# Reading an antibody interface on a DUF4926 protein

The target was a bacterial DUF4926 domain-containing protein: MRFELYTDVTLACDLPEHRLRRGDIVKLVEHHVAPDGTEGYSIEVFTALGSTLTVTTVPANALEALRQDEVLCARML

The starting binder was an antibody Fv: VH: QITLKESGPTLVKPTQTLTLTCTFSGFSLSTLDIGLSWIRQPPGKALEWLALIFFYWNNRNNPSLKSRLTVTKDTSKNQVVLTMTNMDPVDTATYYCARLWQPRYFDYWGQGTLVTVSS VL: DIQMTQSPSSLSTSVGDRVTITCRASQGIYKVLAWYQQKPGKAPKLLIYEASNLYSGVASRFSGSGSGTDFTFTISSLQPEDVATYFCQQSFGKLITFGQGTKLEIK

Structure prediction before any mutation:
Amino acid sequence: MRFELYTDVTLACDLPEHRLRRGDIVKLVEHHVAPDGTEGYSIEVFTALGSTLTVTTVPANALEALRQDEVLCARML
Amino acid sequence: QITLKESGPTLVKPTQTLTLTCTFSGFSLSTLDIGLSWIRQPPGKALEWLALIFFYWNNRNNPSLKSRLTVTKDTSKNQVVLTMTNMDPVDTATYYCARLWQPRYFDYWGQGTLVTVSS
Amino acid sequence: DIQMTQSPSSLSTSVGDRVTITCRASQGIYKVLAWYQQKPGKAPKLLIYEASNLYSGVASRFSGSGSGTDFTFTISSLQPEDVATYFCQQSFGKLITFGQGTKLEIK
């Protein structure tokens, strides 16, 4: 399992159908594996005040770990 | 319009194999975040989850039913098939097909089909 | 495995009354809980997801709250068409499990 469930990571690509962009913070809520071993995660995305914006599923390569030298920012939808 | 419909026999004898087909329309299984589920409800009792079926991800079966369950899919026909071996009277239930959404919750359900297992 | 315990098992109350049903998980499930309505002879209908979010097309008199292990489902003003069995469902664990249900009747 590449990422730990119920931790935060960033999107590595845009998901315009969900109004999400590369760099958005997402929480990993479920792990999936395909027959060929490809991993995916269901992600929960929150508004700044903590309500759920959306839950969707992406391949693991659409995700990137948070880094020590990153600072969280707010963006308007 | 999203629909799901269960079809198959309504009466089976103990030890026989049950085969149920779910035919769905109005959505695609080919996305990463939609699945199907088989769920059953014995008369007057709680719902019991049987299986999750995905297009891309590995399926998941309820471990209490392990080797008795097989789920297969035919996305060209919009069908998912449940096969359950060695039926017993305790397996008498209404069997539902449901859409798994946000792969956590079941937002659309078929009408269900009552399967009675009796001699 | 995560067991869901609902309370009460049945409830009889009057039109216009506030209805409260509780669901308790045997371990923490964050907010990974839904509430369903099931009328006799019909399939369940999703009302509330992620503990507190109203599903599309569901009347605003239905609501949910809670996180962790203790969850509450509320009908703010009971209507005649709300006679049904209500049950919770968790998807946090590997095994999806449902509560046994609460049968709601009008006296």
């Amino acid at each position: 399992m590449r990422f730990e469930l119920y931790t935060d990571v960033t999107l590595a690509c845009d998901l315009p159908e969900h109004r999400l962009r590369r760099g958005d913070i997402v929480k990993l809520v479920e792990h999936h594996v395909a027959p060929d071993g490809t991993e995916g995660y269901s992600i929960e995305v929150f508004t700044a005040l903590g309500s759920t914006l959306t839950v969707t599923t992406v391949p693991a390569n659409a995700l990137e770990a948070l880094r020590q030298d990153e600072v969280l920012c707010a963006r308007m939808l | 319009q999203i629909t799901l419909k269960e079809s198959g026999p309504t009466l089976v004898k103990p030890t026989q194999t049950l085969t149920l087909t779910c035919t769905f329309s109005g959505f695609s299984l080919s996305t990463l975040d939609i699945g199907l589920s088989w769920i059953r409800q014995p008369p007057g009792k709680a719902l019991e989850w049987l299986a999750l079926i995905f297009f891309y991800w590995n399926n998941r079966n309820n471990p209490s039913l392990k080797s008795r369950l097989t789920v297969t899919k035919d996305t060209s026909k919009n069908q998912v098939v449940l096969t359950m071996t060695n039926m017993d009277p305790v397996d008498t239930a209404t069997y539902y097909c449901a859409r798994l959404w946000q792969p956590r919750y079941f937002d659309y359900w078929g009408q269900g089909t009552l399967v009675t297992v009796s001699s | 495995d995560i067991q869901m315990t609902q309370s009460p098992s049945s409830l009889s109350t009057s039109v216009g009354d506030r209805v409260t049903i509780t669901c308790r998980a045997s371990q923490g499930i964050y907010k990974v809980l839904a509430w369903y309505q099931q009328k006799p002879g019909k399939a369940p209908k999703l009302l509330i997801y992620e503990a507190s979010n109203l599903y599309s097309g569901v009347a605003s008199r239905f609501s949910g709250s809670g996180s962790g292990t203790d969850f509450t489902f509320t009908i703010s003003s009971l209507q005649p068409e709300d006679v049904a069995t209500y049950f919770c469902q968790q998807s946090f664990g590997k095994l999806i499990t449902f509560g046994q249900g609460t049968k709601l009747e009008i006296k």

Numbering is sequential along each chain. Antibody residues are marked VH or VL; all others are the target's. Nothing was tested at the bench: every structure and effect on binding was predicted.

The site lay mostly on strands. VH CDR-H2 met the stretch from Glu30 to Pro35, and CDR-H1 covered Thr56 to Pro59. CDR-H3 reached Val29, His32, Val55 and acidic Glu44, while VL touched Tyr6.

## The VH loops on the strands

The first mutant changed VH tryptophan 57 to arginine. The ring had rested against His32, Val33, Ala34, Glu39, Gly40 and Thr57. Predicted binding was far weaker, with no reliable pose. A flexible, charged chain probably could not replace that broad surface.

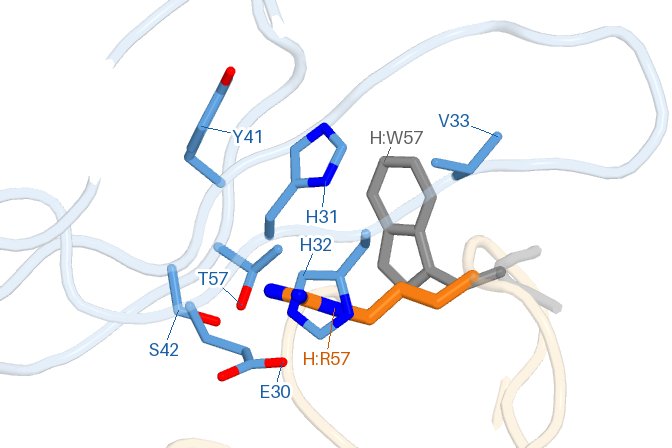
VH tryptophan 57 (gray) to arginine (orange), overlaid on the parent pose near target His32, Val33 and Thr57 (blue). Only one of the repeated predictions is pictured each time, with dashes for its possible hydrogen bonds; only those that persist from model to model count as bonds in the text.

Changing VH glutamine 102 to phenylalanine replaced a residue lying against Val55. The mutant ranked about level and was not kept. The ring added Thr52 and Thr54, but broader contact brought no evident benefit.

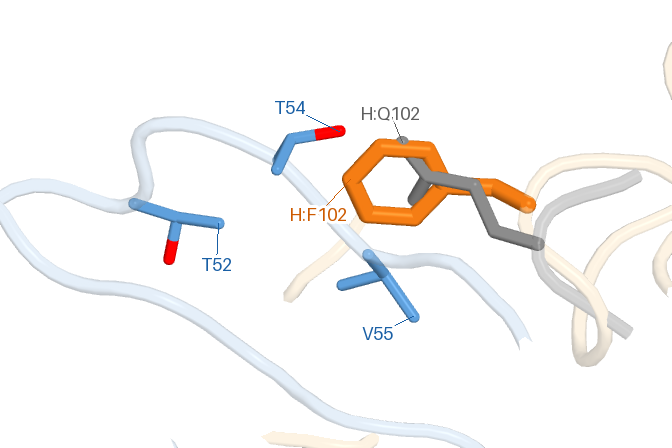
VH glutamine 102 to phenylalanine, with Thr52, Thr54 and Val55.

Next came VH leucine 32 to serine with VH arginine 104 to isoleucine. The leucine had touched Thr57, Val58 and Pro59; the arginine had met Val29 and formed a salt bridge with Glu44. The pair ranked lower and could not be placed confidently. Losing the bridge may have mattered, though neither change was isolated.

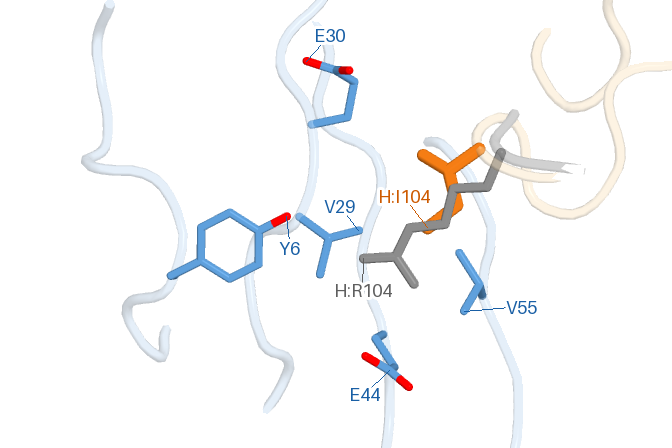
VH arginine 104 to isoleucine, with Val29, Glu44 and Val55.

VH tyrosine 56 to leucine altered a contact with Ala34. Predicted binding was essentially unchanged, and the parent sequence stayed. Leucine also reached Ala34, suggesting that this contact needed no aromatic ring.

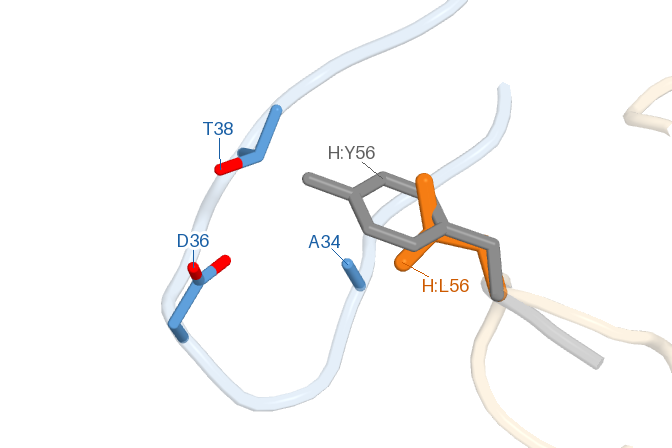
VH tyrosine 56 to leucine, with Ala34, Asp36 and Thr38.

## The VL edge and the VH contacts

One mutant combined VL tyrosine 30 to arginine with VL asparagine 53 to lysine. The tyrosine had leaned on Tyr6, and the asparagine had grazed Thr52. Together the changes were predicted to strengthen binding, and both entered the parent sequence. VL Arg30 formed a salt bridge with Glu44, VL Lys53 hydrogen-bonded to the Thr52 backbone, and VL Glu50 also bonded to Thr52. These polar gains plausibly outweighed packing lost elsewhere.

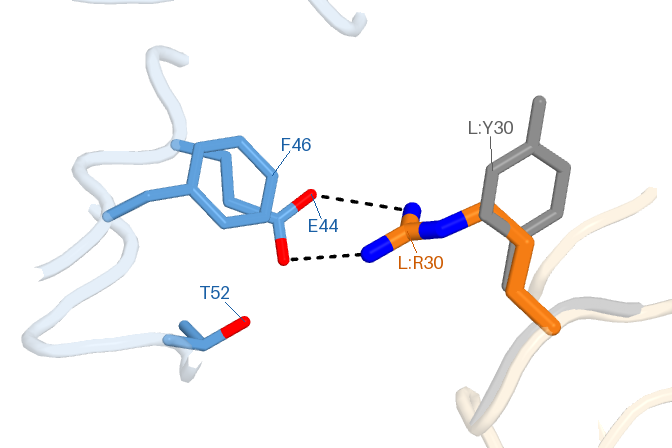
VL tyrosine 30 to arginine near Glu44, Phe46 and Thr52, with the old binder overlaid on the new pose.

VH aspartate 33 to leucine was paired with VH proline 103 to leucine. The aspartate had hydrogen-bonded to Thr56 and touched Thr57; the proline had met Val55. This mutant ranked far lower. No dependable pose emerged, so contacts could not show which change was responsible.

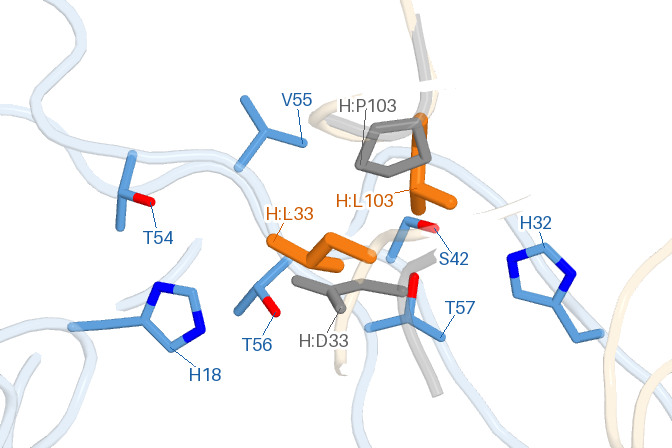
VH aspartate 33 and proline 103, each to leucine, overlaid on the parent pose near Val55, Thr56 and Thr57.

VH tyrosine 56 to lysine and VH tryptophan 57 to tyrosine replaced the neighboring rings by Ala34. Predicted binding became much weaker. The antibody sat differently, and neither new residue held a steady contact. As with arginine earlier, losing the tryptophan's large surface was a likely cause.

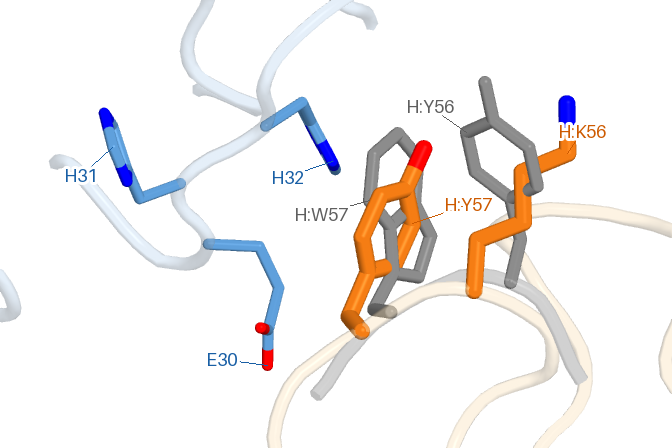
VH tyrosine 56 to lysine and tryptophan 57 to tyrosine near Glu30, His31 and His32, with the old binder overlaid on the new pose.

VH aspartate 33 to serine came with VH asparagine 58 to valine. The old side chains had hydrogen-bonded to Thr56 and the Val33 backbone, respectively. The combination was predicted to weaken binding. Packing survived, as did the main-chain bond from VH Val58 to Val33, but both side-chain bonds vanished, which may explain the decline.

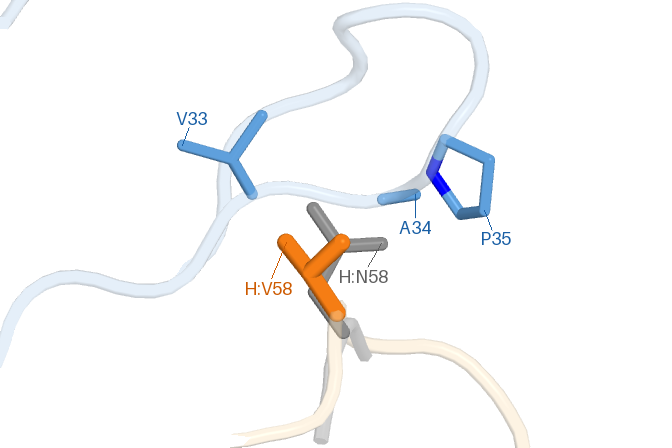
VH asparagine 58 to valine, with Val33, Ala34 and Pro35.

## Around Glu30 and Glu44

Another mutant carried VH arginine 60 to asparagine and VL glutamate 50 to tyrosine. The arginine had paired with Glu30 and bonded to the His31 backbone; the glutamate had bonded to Thr52. The mutant ranked lower. Neither replacement engaged the target steadily, and VH Arg104 lost its bridge to Glu44, so poorer charge pairing probably contributed.

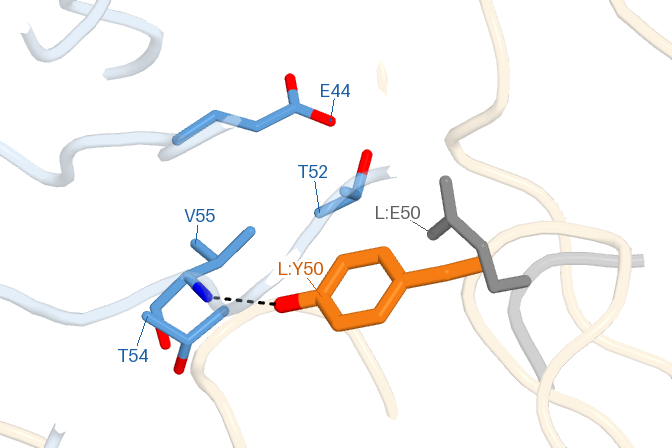
VL glutamate 50 to tyrosine, with Glu44, Thr52 and Val55.

VH aspartate 33 to serine returned alongside VH arginine 104 to phenylalanine, replacing partners of Thr56 and Glu44. Predicted binding was weaker. Serine merely touched Thr56, phenylalanine lay against Val29, and VL Arg30 also lost its bridge to Glu44. Hydrophobic contact apparently did not repay the lost polar interactions.

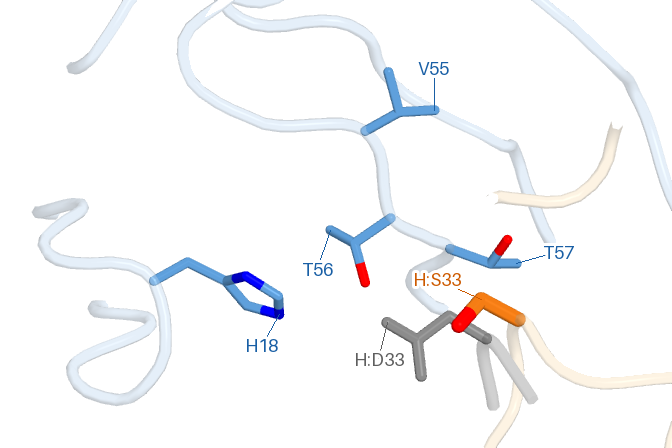
VH aspartate 33 to serine, with His18, Thr56 and Thr57.

## The Val55 strand and its surroundings

VH proline 103 to leucine was then tried alone, at the contact with Val55. It ranked higher and joined the parent sequence. Leucine spanned Val55, Thr56 and Thr57, probably fitting the strand more fully, while VH Trp57 and the VH Leu32 backbone gained hydrogen bonds to Thr57. This implicated VH aspartate 33 to leucine in the earlier double mutant's fall. Yet VH Asp33 now lost its Thr56 bond, so that bond was not indispensable.

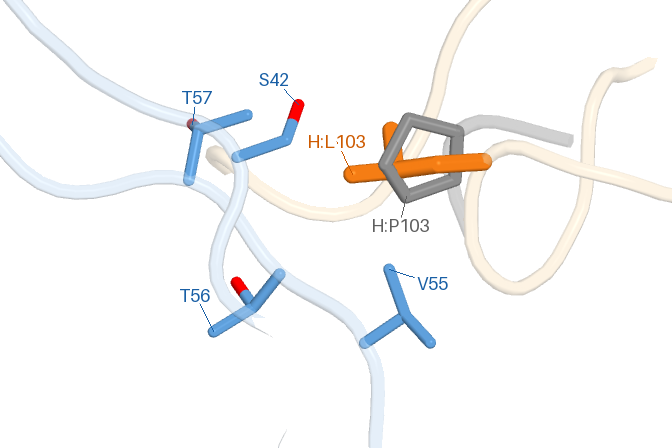
VH proline 103 to leucine, with Val55, Thr56 and Thr57.

VH arginine 104 to tyrosine and VL arginine 30 to methionine replaced both partners of Glu44, which had also touched Val55 and Phe46, respectively. The changes were predicted to weaken binding greatly, and the pose was uncertain. Leaving Glu44 without a countercharge was a plausible reason.

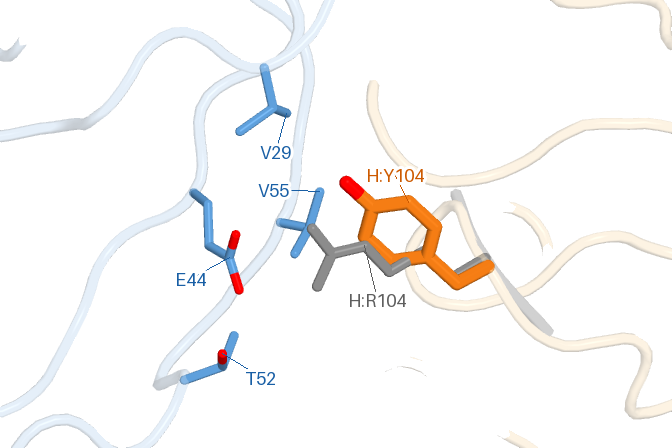
VH arginine 104 to tyrosine, overlaid on the parent pose near Val29, Glu44 and Val55.

VH leucine 32 to aspartate accompanied VH asparagine 58 to tyrosine. The leucine had made backbone bonds with Thr57, and the asparagine had bonded to Val33. This mutant ranked far lower, without a trustworthy pose. New charge beside one strand or bulk beside the other may have disrupted the fit.

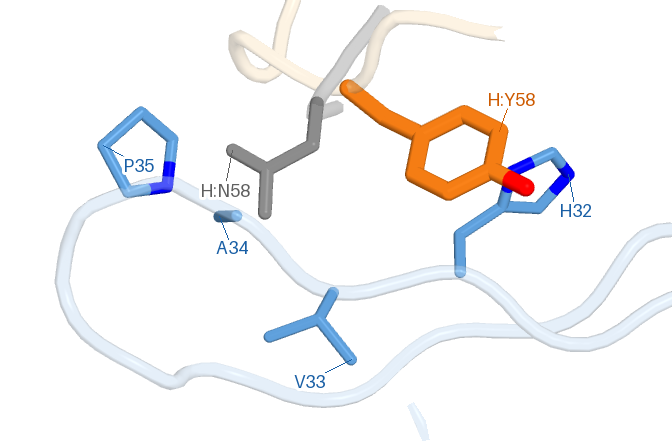
VH asparagine 58 to tyrosine, overlaid on the parent pose near Val33, Ala34 and Pro35.

VH arginine 60 to asparagine, now alone, replaced the salt-bridge partner of Glu30. Predicted binding was far weaker, and no clear pose formed. Short, neutral asparagine presumably could not stand in for that charge pair.

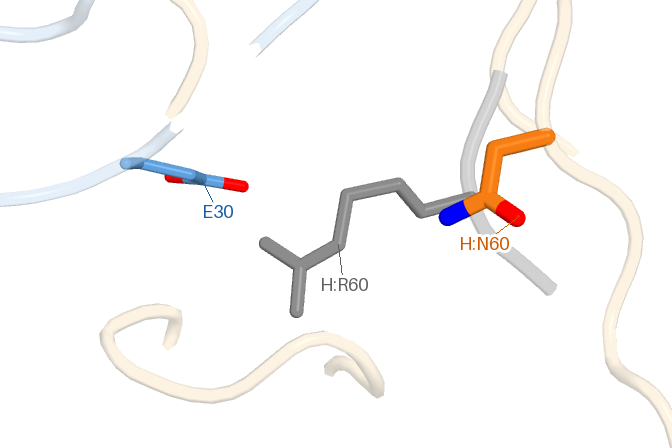
VH arginine 60 to asparagine, with Glu30.

VH tryptophan 57 to leucine was combined with VH asparagine 58 to leucine. Both old residues had touched Val33 and Ala34, and the tryptophan by now also reached Val58 and Pro59. The pair ranked much lower and gave no convincing pose. Leucines probably supplied neither the ring's breadth nor the side-chain hydrogen bonds.

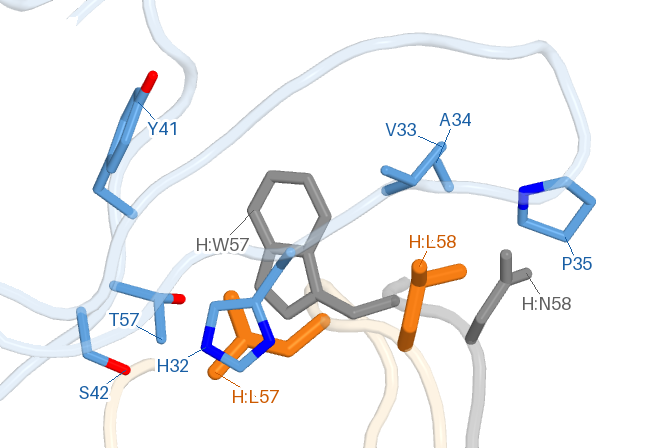
VH tryptophan 57 and asparagine 58, each to leucine, overlaid on the parent pose near His32, Val33 and Thr57.

VH leucine 32 to serine was paired with VH glutamine 102 to threonine. The leucine had lain against Thr57, and the glutamine had only brushed Val55. Predicted binding was stronger, and both changes were kept. Serine retained the backbone bonds to Thr57 and added hydrogen bonds to His18 and Thr56, while threonine scarcely reached Val55. The new bonds may explain the gain, although serine was never tried alone and had ranked lower when paired with VH Ile104.

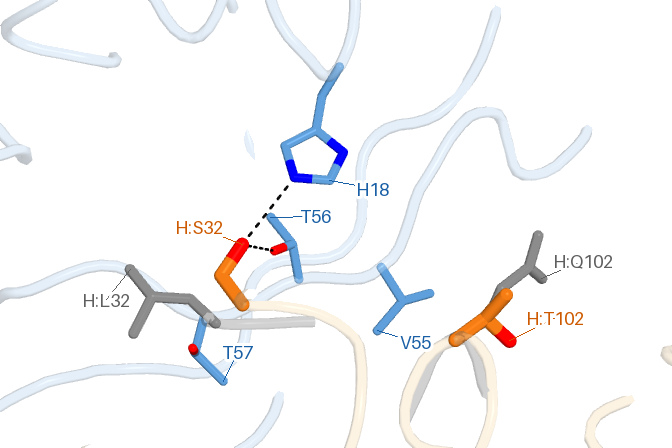
VH leucine 32 to serine and glutamine 102 to threonine, with His18, Val55, Thr56 and Thr57.

## The whole interface

That mutant was the best design overall: VH: QITLKESGPTLVKPTQTLTLTCTFSGFSLSTSDIGLSWIRQPPGKALEWLALIFFYWNNRNNPSLKSRLTVTKDTSKNQVVLTMTNMDPVDTATYYCARLWTLRYFDYWGQGTLVTVSS VL: DIQMTQSPSSLSTSVGDRVTITCRASQGIRKVLAWYQQKPGKAPKLLIYEASKLYSGVASRFSGSGSGTDFTFTISSLQPEDVATYFCQQSFGKLITFGQGTKLEIK

It carried VH Ser32, Thr102 and Leu103 with VL Arg30 and Lys53. It ranked far higher than the start, with a confidently predicted interface.

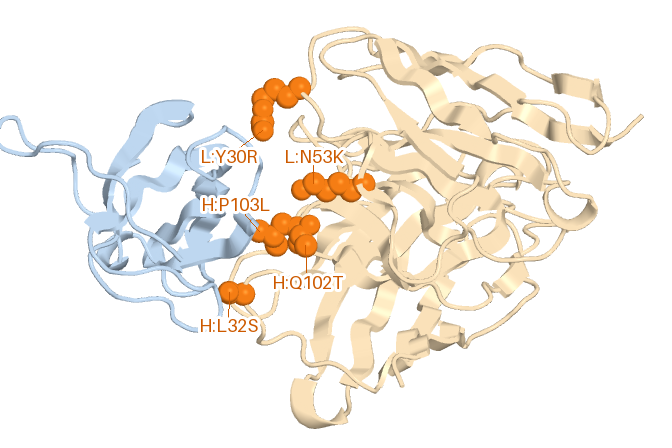
The final complex, with the target pale blue, the binder pale orange and the changed side chains as orange spheres.

The predictions favored a broad tryptophan ring at VH 57, spanning the His32 and Thr57 strands, beside an asparagine at VH 58 bonding to the Val33 backbone. They favored positive partners for the acids: VH Arg60 for Glu30, and VH Arg104 with VL Arg30 for Glu44. Along Val55 to Thr57, they preferred hydrophobic leucine at VH 103, a small hydrogen-bonding residue at VH 32 and aspartate at VH 33. Only VH 57, 60 and 103 among these had support from single changes.

VH 56 and 102 tolerated some variation. The predictions argued against replacing the tryptophan or neutralizing the arginines and, less certainly, against leucine at VH 33, an acid at VH 32, or hydrophobic and bulky side chains at VH 58.